Designing a minibinder against an ImmA/IrrE family metallo-endopeptidase

The target is an ImmA/IrrE family metallo-endopeptidase from Schleiferilactobacillus harbinensis.

Target sequence: MNSDLLDYLLGVAWDNGIGYKLTPMDDDHWLPVYLPTHNLIIINTNWYISQQIPLQLAHEIGHALNGDSEYEYQACFSASSKVENEATRRGLELIIPHVYENIEPCDANYQHFMEALAIPSHYTSMVVGIIDNFFIEREN

Starting binder sequence: MLSEDIQRYIRFLLKTYFDYAGVDPDDFDEQFEKMLKRAEESGVKSIETVPSVLDSFVEDMDNQ

The two are predicted to dock like this:
Amino acid sequence: MNSDLLDYLLGVAWDNGIGYKLTPMDDDHWLPVYLPTHNLIIINTNWYISQQIPLQLAHEIGHALNGDSEYEYQACFSASSKVENEATRRGLELIIPHVYENIEPCDANYQHFMEALAIPSHYTSMVVGIIDNFFIEREN
Amino acid sequence: MLSEDIQRYIRFLLKTYFDYAGVDPDDFDEQFEKMLKRAEESGVKSIETVPSVLDSFVEDMDNQ
């Protein structure tokens, strides 16, 4: 587990008034939780793929920063998928600038980044897009 | 009937909330039974649907 990345993400939660509990749950497959009414994130530190924990935390922070609520889920299943995708996008927008801050574009390796955090491959275009935008913004 | 895995998950999450919010632990057993009834009435069949029911439940609990 990358403790520097986790510390960074917890700092983001703290700075934004998001409550959090990192706790070893009784089952290593129990999912992370976001409780919108209390702005509280609960993360399973026993999660069976420990490399995924930073993105799990960032994803829940993404829900909090996006202001997601049950009222906004009143649409069909596809609207629910969109909300989850945007939470992941927001989470990656937190992670990528931190991880890449001292990396030159010629040394960037998105596949290595995705493998290190066990990021599902269907997020490849999202990851690459965010990395590309990061380098563009840094150059300007 | 809620599966034992779902009941264990509910118990864990509710206890975690009690610790976070400083709720009187003497109330836990009563609130746990009420939460189980709420989850059954909501048709909970899987762990991924528990958090939204729990969030609603603890909001109602805080407003009592």
């Amino acid at each position: 587990m990358n403790s520097d990345l986790l510390d960074y993400l917890l700092g983001v939660a703290w700075d934004n008034g998001i409550g959090y509990k990192l706790t070893p749950m009784d089952d290593d497959h129990w999912l992370p939780v976001y409780l919108p009414t209390h702005n509280l994130i609960i993360i399973n530190t026993n999660w069976y793929i420990s490399q995924q924990i930073p993105l799990q935390l960032a994803h829940e922070i993404g829900h909090a920063l996006n202001g997601d609520s049950e009222y906004e889920y009143q649409a069909c299943f596809s609207a629910s998928s969109k909300v989850e995708n945007e939470a992941t996008r927001r989470g990656l927008e937190l992670i990528i600038p931190h991880v890449y801050e001292n990396i030159e574009p010629c040394d960037a390796n998105y596949q290595h980044f995705m493998e290190a955090l066990a990021i599902p491959s269907h997020y490849t275009s999202m990851v690459v897009g965010i990395i590309d935008n990061f380098f563009i913004e840094r150059e300007n | 009937m809620l599966s034992e895995d779902i009941q264990r998950y509910i118990r864990f999450l509710l206890k975690t909330y009690f610790d976070y919010a400083g709720v009187d632990p003497d109330d836990f057993d009563e609130q746990f039974e009420k939460m189980l009834k709420r989850a059954e009435e909501s048709g909970v069949k899987s762990i991924e649907t528990v958090p939204s029911v729990l969030d609603s439940f603890v909001e109602d609990m805080d407003n009592q």

All structures and binding effects here are computed rather than measured, and the predictions may be mistaken.

Problem 1. How does the binder respond to Y17F/L54Q, in its first and third helices?

Solution. Predicted binding is reduced. Phe17 still lies against target His38 but lacks the hydroxyl that hydrogen-bonded to it. Gln54 sets a polar amide against target Leu35, where leucine offered a hydrophobic match, and binder Asp55 stops packing against target Thr37. Either mutation could be responsible. The starting design remains the parent sequence.

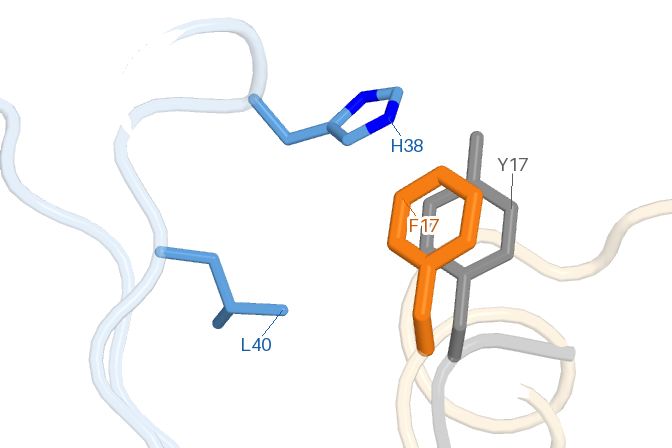
Y17F near target His38 and Leu40, with the old side chain gray, the new one orange and target residues blue, as in every close-up. Here and below, any dashes link polar atoms that lie close in one sampled model; the text follows the consensus of the predictions, so the two can differ.

Problem 2. What happens with L13K/Y17W, both in the first helix?

Solution. Predicted affinity decreases sharply, and no reliable bound arrangement emerges. Leu13 rested on target Val33, a nonpolar partner that probably suits lysine poorly. Tryptophan is also bulkier than the tyrosine beside target His38. Their effects cannot be separated, and both are dropped.

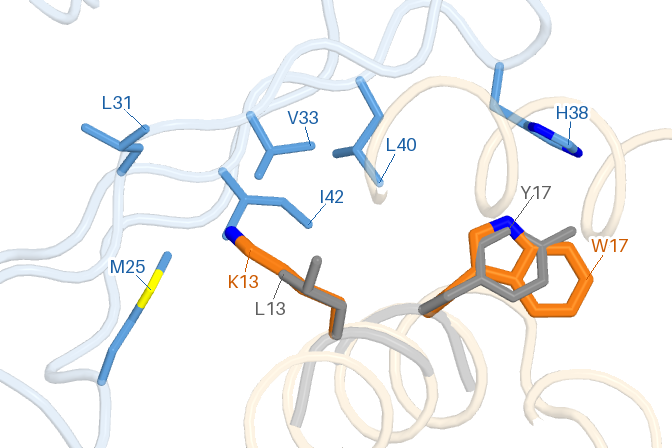
L13K/Y17W overlaid on the parent's pose, near target Val33, His38 and Ile42.

Problem 3. What does I47L/V58N do in the third helix?

Solution. The modelled interaction gets weaker. Ile47 packed against target Trp30 and Leu31, which the differently branched leucine only grazes. Asn58 keeps valine's contact with target His38 and adds a hydrogen bond, but binder Tyr17 loses its own bond to that histidine, and binder Leu13 leaves target Val33. The new bond apparently fails to offset these losses, so the parent sequence stands.

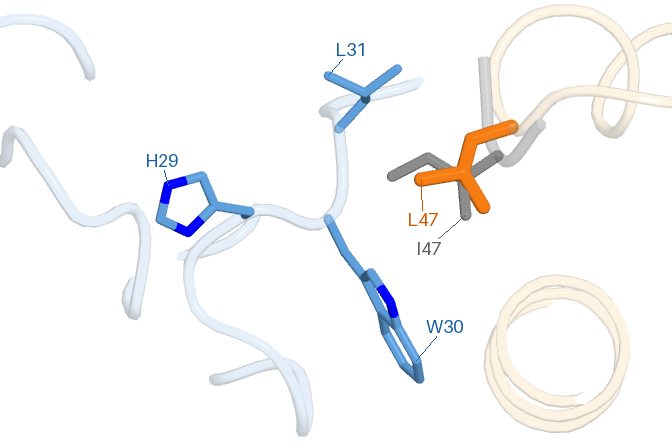
I47L beside target His29, Trp30 and Leu31.

Problem 4. How does L13E/E48D, spanning the first and third helices, fare?

Solution. Computed binding goes down steeply, leaving the binder's placement uncertain. Glu48 only brushed target Leu31, and aspartate retains its charge. The likelier cause is the carboxylate replacing Leu13 against nonpolar target Val33, though this pair does not isolate it. Neither is kept.

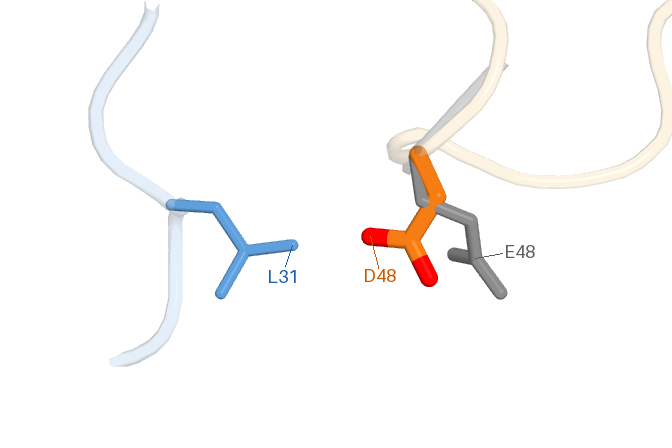
E48D near target Leu31, with the variant overlaid on the parent's pose.

Problem 5. What is the effect of an uncharged ring at that first-helix site, L13Y?

Solution. It is predicted to weaken binding greatly, again without a dependable pose. Charge therefore cannot be the only difficulty here. The space leucine fills beside target Val33 may be too tight for a ring, or the binder's own packing may need leucine. Leu13 stays.

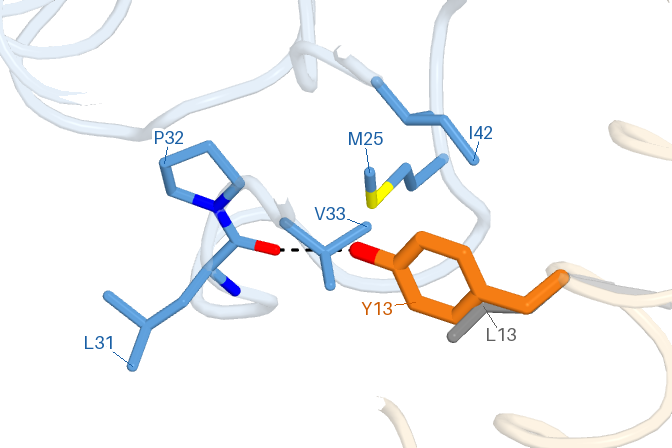
L13Y among target Met25, Leu31, Val33 and Ile42.

Problem 6. What follows from pairing first-helix and third-helix mutations in F12Y/E48D?

Solution. Predicted binding is essentially unchanged. Tyr12 retains phenylalanine's contacts with target Thr23, Met25 and Trp30, and now touches Pro24 and hydrogen-bonds to its backbone. The shorter Asp48 gives up a faint contact with target Leu31. The extra bond brings no net gain, perhaps because it merely replaces one to water. The parent sequence is retained.

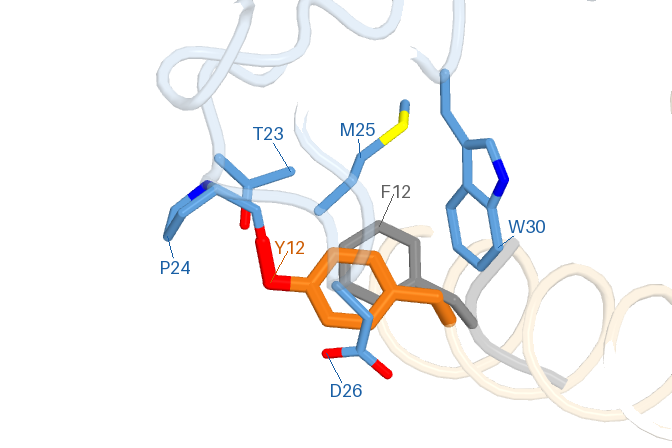
F12Y beside target Thr23, Pro24, Met25 and Trp30.

Problem 7. How does R8I/F12W, one turn apart in the first helix, compare with the parent sequence?

Solution. Predicted affinity stays about level. Ile8 scarcely reaches target Trp30, which the longer arginine lay against. Trp12 holds target Met25 and Trp30 but loses Thr23, while binder Tyr17 and Asp62 lose their hydrogen bonds to target His38. The contacts do not explain why this costs so little. Neither mutation is adopted.

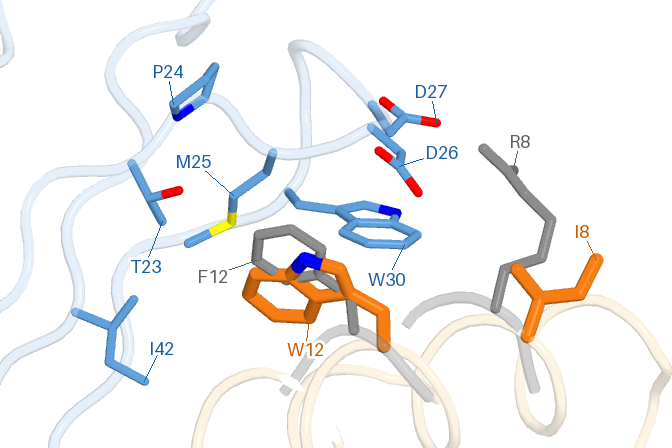
F12W and R8I near target Thr23, Met25 and Trp30.

Problem 8. What happens when F12Y is joined by a third-helix mutation in F12Y/E59V?

Solution. Computed binding goes down, and the pose is too uncertain to read new contacts. Glu59 lay against target Thr37, which a short valine may not reach, and valine also favors helices less. Since Tyr12 was tolerated alongside Asp48, suspicion falls on E59V, although it is not tested alone. The variant is set aside.

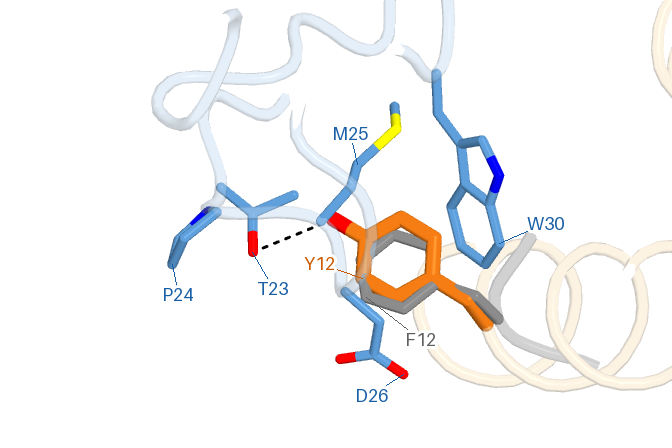
F12Y with target residues Thr23 to Asp26 and Trp30.

Problem 9. What does the larger ring of Y9W do in the first helix?

Solution. The modelled interaction is about as strong as before. Tyr9 packed against target Trp30 and hydrogen-bonded to the Leu31 backbone. Trp9 loses that bond but spreads across target Met25, Trp30 and Val33, while binder Leu13 loses touch with Val33. Broader hydrophobic contact seems to balance the losses, and Tyr9 remains.

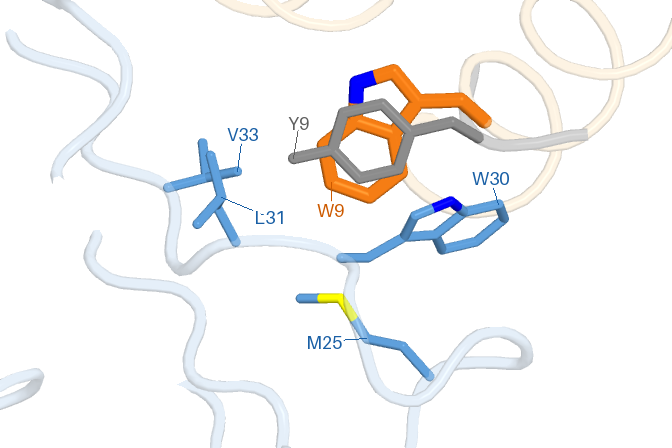
Y9W among target Met25, Trp30, Leu31 and Val33.

Problem 10. How does the third-helix charge reversal E48R affect binding?

Solution. Predicted binding hardly moves. Glutamate only skimmed target Leu31, and arginine finds no lasting partner. The position appears too peripheral for its charge to matter much, so the parent sequence carries on.

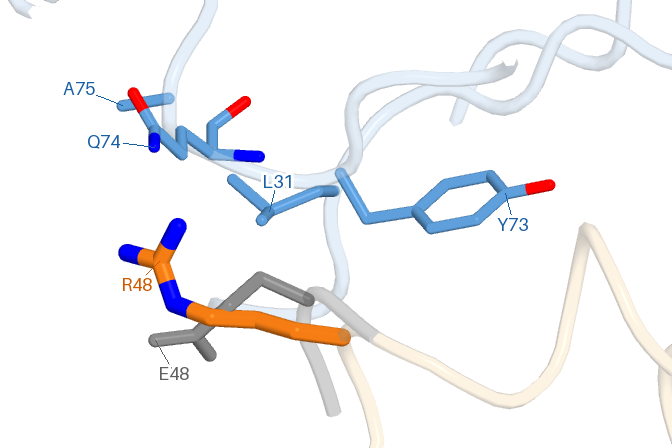
E48R with target Leu31, Tyr73, Gln74 and Ala75.

Problem 11. What comes of L13W, a large, mostly nonpolar replacement in the first helix?

Solution. Predicted affinity decreases drastically, with no trustworthy pose. With both rings and both charged replacements faring poorly, the site facing target Val33 seems to need leucine's modest size as well as its hydrophobicity. Leu13 is kept.

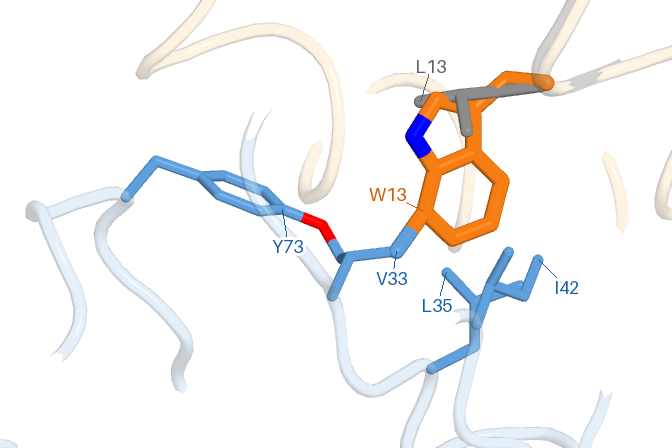
L13W near target Val33, Leu35, Ile42 and Tyr73.

Problem 12. What results from lengthening a third-helix acid with D55E?

Solution. Computed binding holds steady. Like aspartate, Glu55 packs against target Leu35, Pro36 and Thr37, and hydrogen-bonds to Thr37's side chain and backbone. It also reaches target Glu70, while binder Leu13 slips off target Val33. Preserving the Thr37 bonds probably explains the tolerance. Asp55 stays.

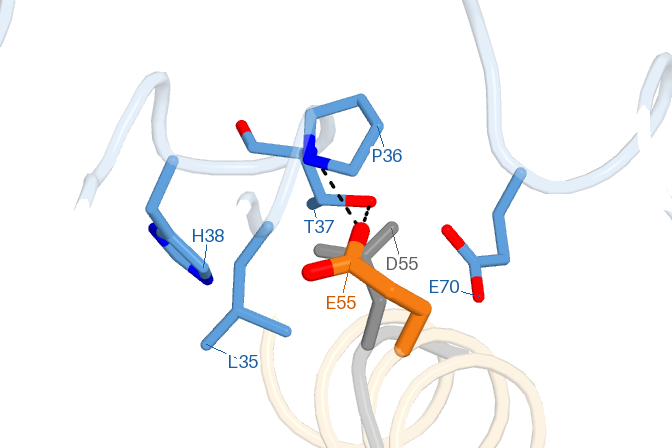
D55E beside target Leu35, Pro36, Thr37 and Glu70.

Problem 13. How does the first helix respond to Y9E?

Solution. The modelled interaction gets much weaker, and the binder has no well-defined placement. Glutamate removes the ring that lay on target Trp30 and brings charge to a largely nonpolar patch. As tryptophan was tolerated, the aromatic surface probably matters more than the bond to the target Leu31 backbone. The mutation is discarded.

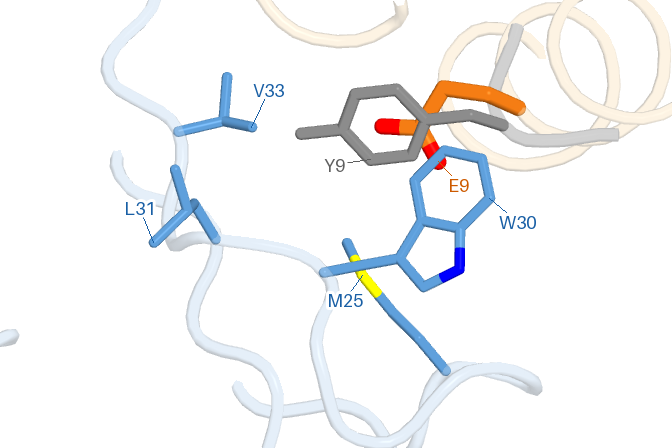
Y9E with target Met25, Trp30, Leu31 and Val33.

Problem 14. What does F12K, exchanging a first-helix ring for a charged chain, do?

Solution. It is predicted to strengthen binding greatly. Lys12 preserves the packing against target Thr23, Met25 and Trp30 and adds a hydrogen bond to Thr23, although binder Arg8 draws back from Trp30. Lysine's flexible carbon chain plausibly covers the nonpolar surface while its amine finds a polar partner, a fit the rings did not offer. This variant becomes the parent sequence.

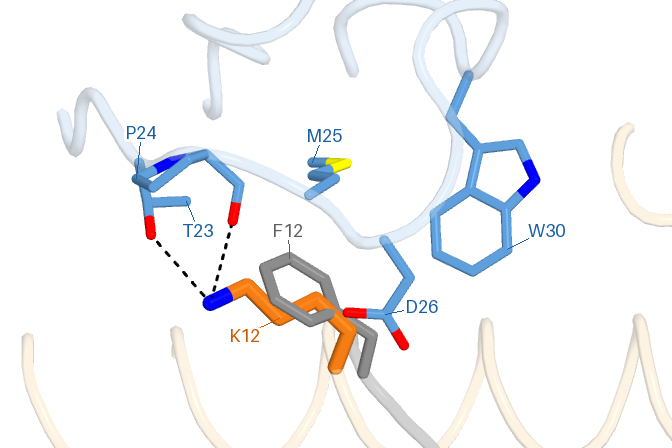
F12K beside target Thr23, Met25 and Trp30.

Problem 15. With Lys12 in place, how does R8G/Y20W in the first helix fare?

Solution. Predicted binding is improved. Arg8 was by now only grazing target Asp26 and Trp30, so glycine sacrifices little contact. Trp20 keeps target Lys21 and Leu40 and trades Gly19 for His38, which binder Val58 no longer touches. Binder Tyr9 gains target Met25, and binder Asp5 hydrogen-bonds to target Trp30, though it sits near the like-charged target Asp27. Either the larger ring or the rearrangement around Gly8 could help, and both mutations are carried forward.

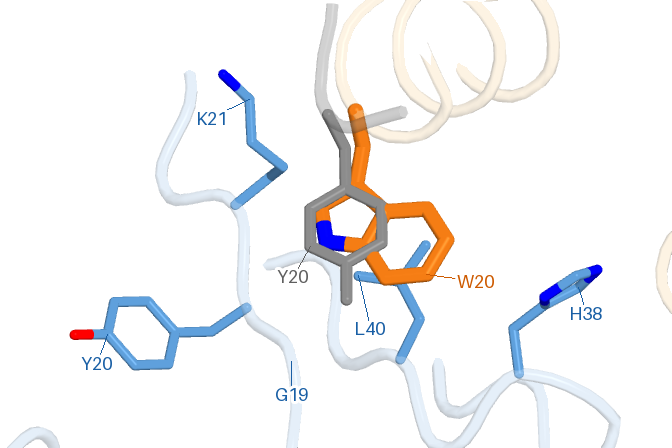
Y20W near target Gly19, Lys21, His38 and Leu40.

Problem 16. What does D5N/Y17F, also in the first helix, do to this parent sequence?

Solution. Predicted affinity increases. Neutral Asn5 hydrogen-bonds to target Asp27, where aspartate faced a like charge, and it both bonds to and packs against target Trp30. Phe17 loses the hydrogen bond to target His38 but keeps the packing, and binder Val58 returns to that histidine. Relief of repulsion is a plausible cause, though neither mutation is isolated. Tyr17's hydroxyl appears dispensable here, casting suspicion on L54Q in the first variant. Both mutations enter the parent sequence.

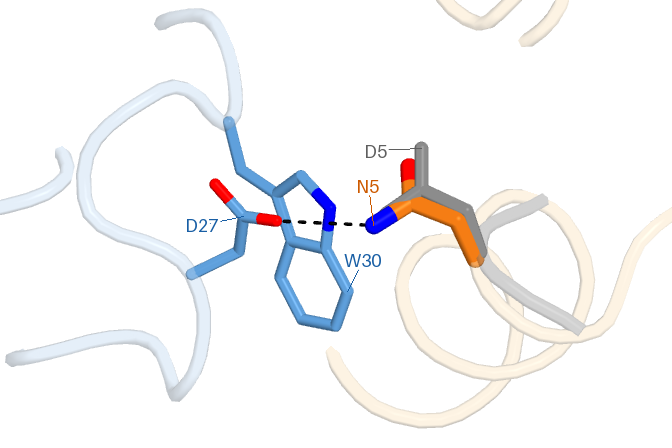
D5N beside target Asp27 and Trp30.

Problem 17. What is the effect of W20Y/D26N, in the binder's first helix and the loop after it?

Solution. Predicted binding is much the same. Tyr20 keeps target Lys21 and Leu40 and swaps His38 back for Gly19, while binder residue 26 makes no persistent contact in either form. Binder Asn5 loses its bond to target Asp27, and binder Val58 leaves target His38, without evident cost. Either ring seems acceptable at position 20, and the parent sequence is retained.

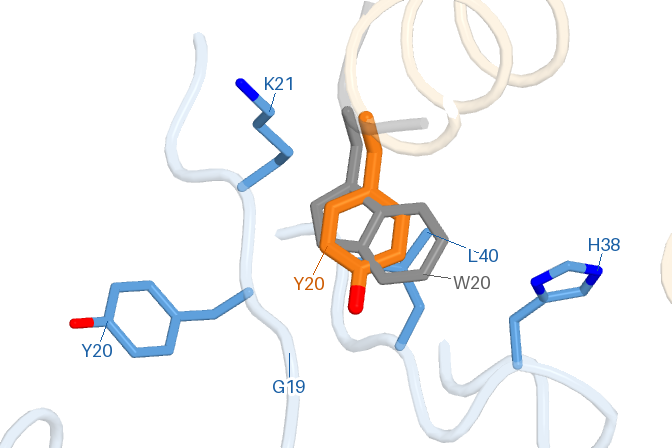
W20Y near target Gly19, Lys21, His38 and Leu40.

The best design overall is the variant from Problem 16, carrying D5N/R8G/F12K/Y17F/Y20W. Its predicted binding is far stronger than the starting design's, and its interface is modelled with confidence.

Final binder sequence: MLSENIQGYIRKLLKTFFDWAGVDPDDFDEQFEKMLKRAEESGVKSIETVPSVLDSFVEDMDNQ

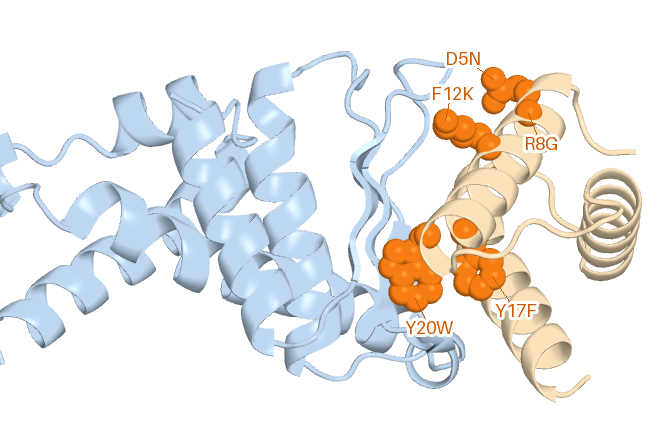
The final complex, with the target pale blue, the binder pale orange and side chains that differ from the start as orange spheres.

The predictions favor a binder that meets this target with two helices. In the first, they favor an aromatic residue at position 9 against target Met25 and Trp30, leucine at 13 against target Val33 and Ile42, and lysine at 12 reaching target Thr23, the source of the largest predicted gain. A neutral amide at 5 appears to suit target Asp27 and Trp30. Phenylalanine or tyrosine fits at 17 against target His38, and tyrosine or tryptophan at 20 against target Lys21 and Leu40.

In the third helix, the predictions favor aspartate or glutamate at 55, hydrogen-bonded to target Thr37. On evidence from paired mutations only, they also favor keeping Ile47 against target Trp30 and Leu31, Leu54 against Leu35, Val58 against His38 and Glu59 against Thr37. Position 48 tolerates either charge. The clearest things to avoid are rings or charges at 13 and an acid at 9, and an added hydrogen bond does not by itself ensure stronger predicted binding.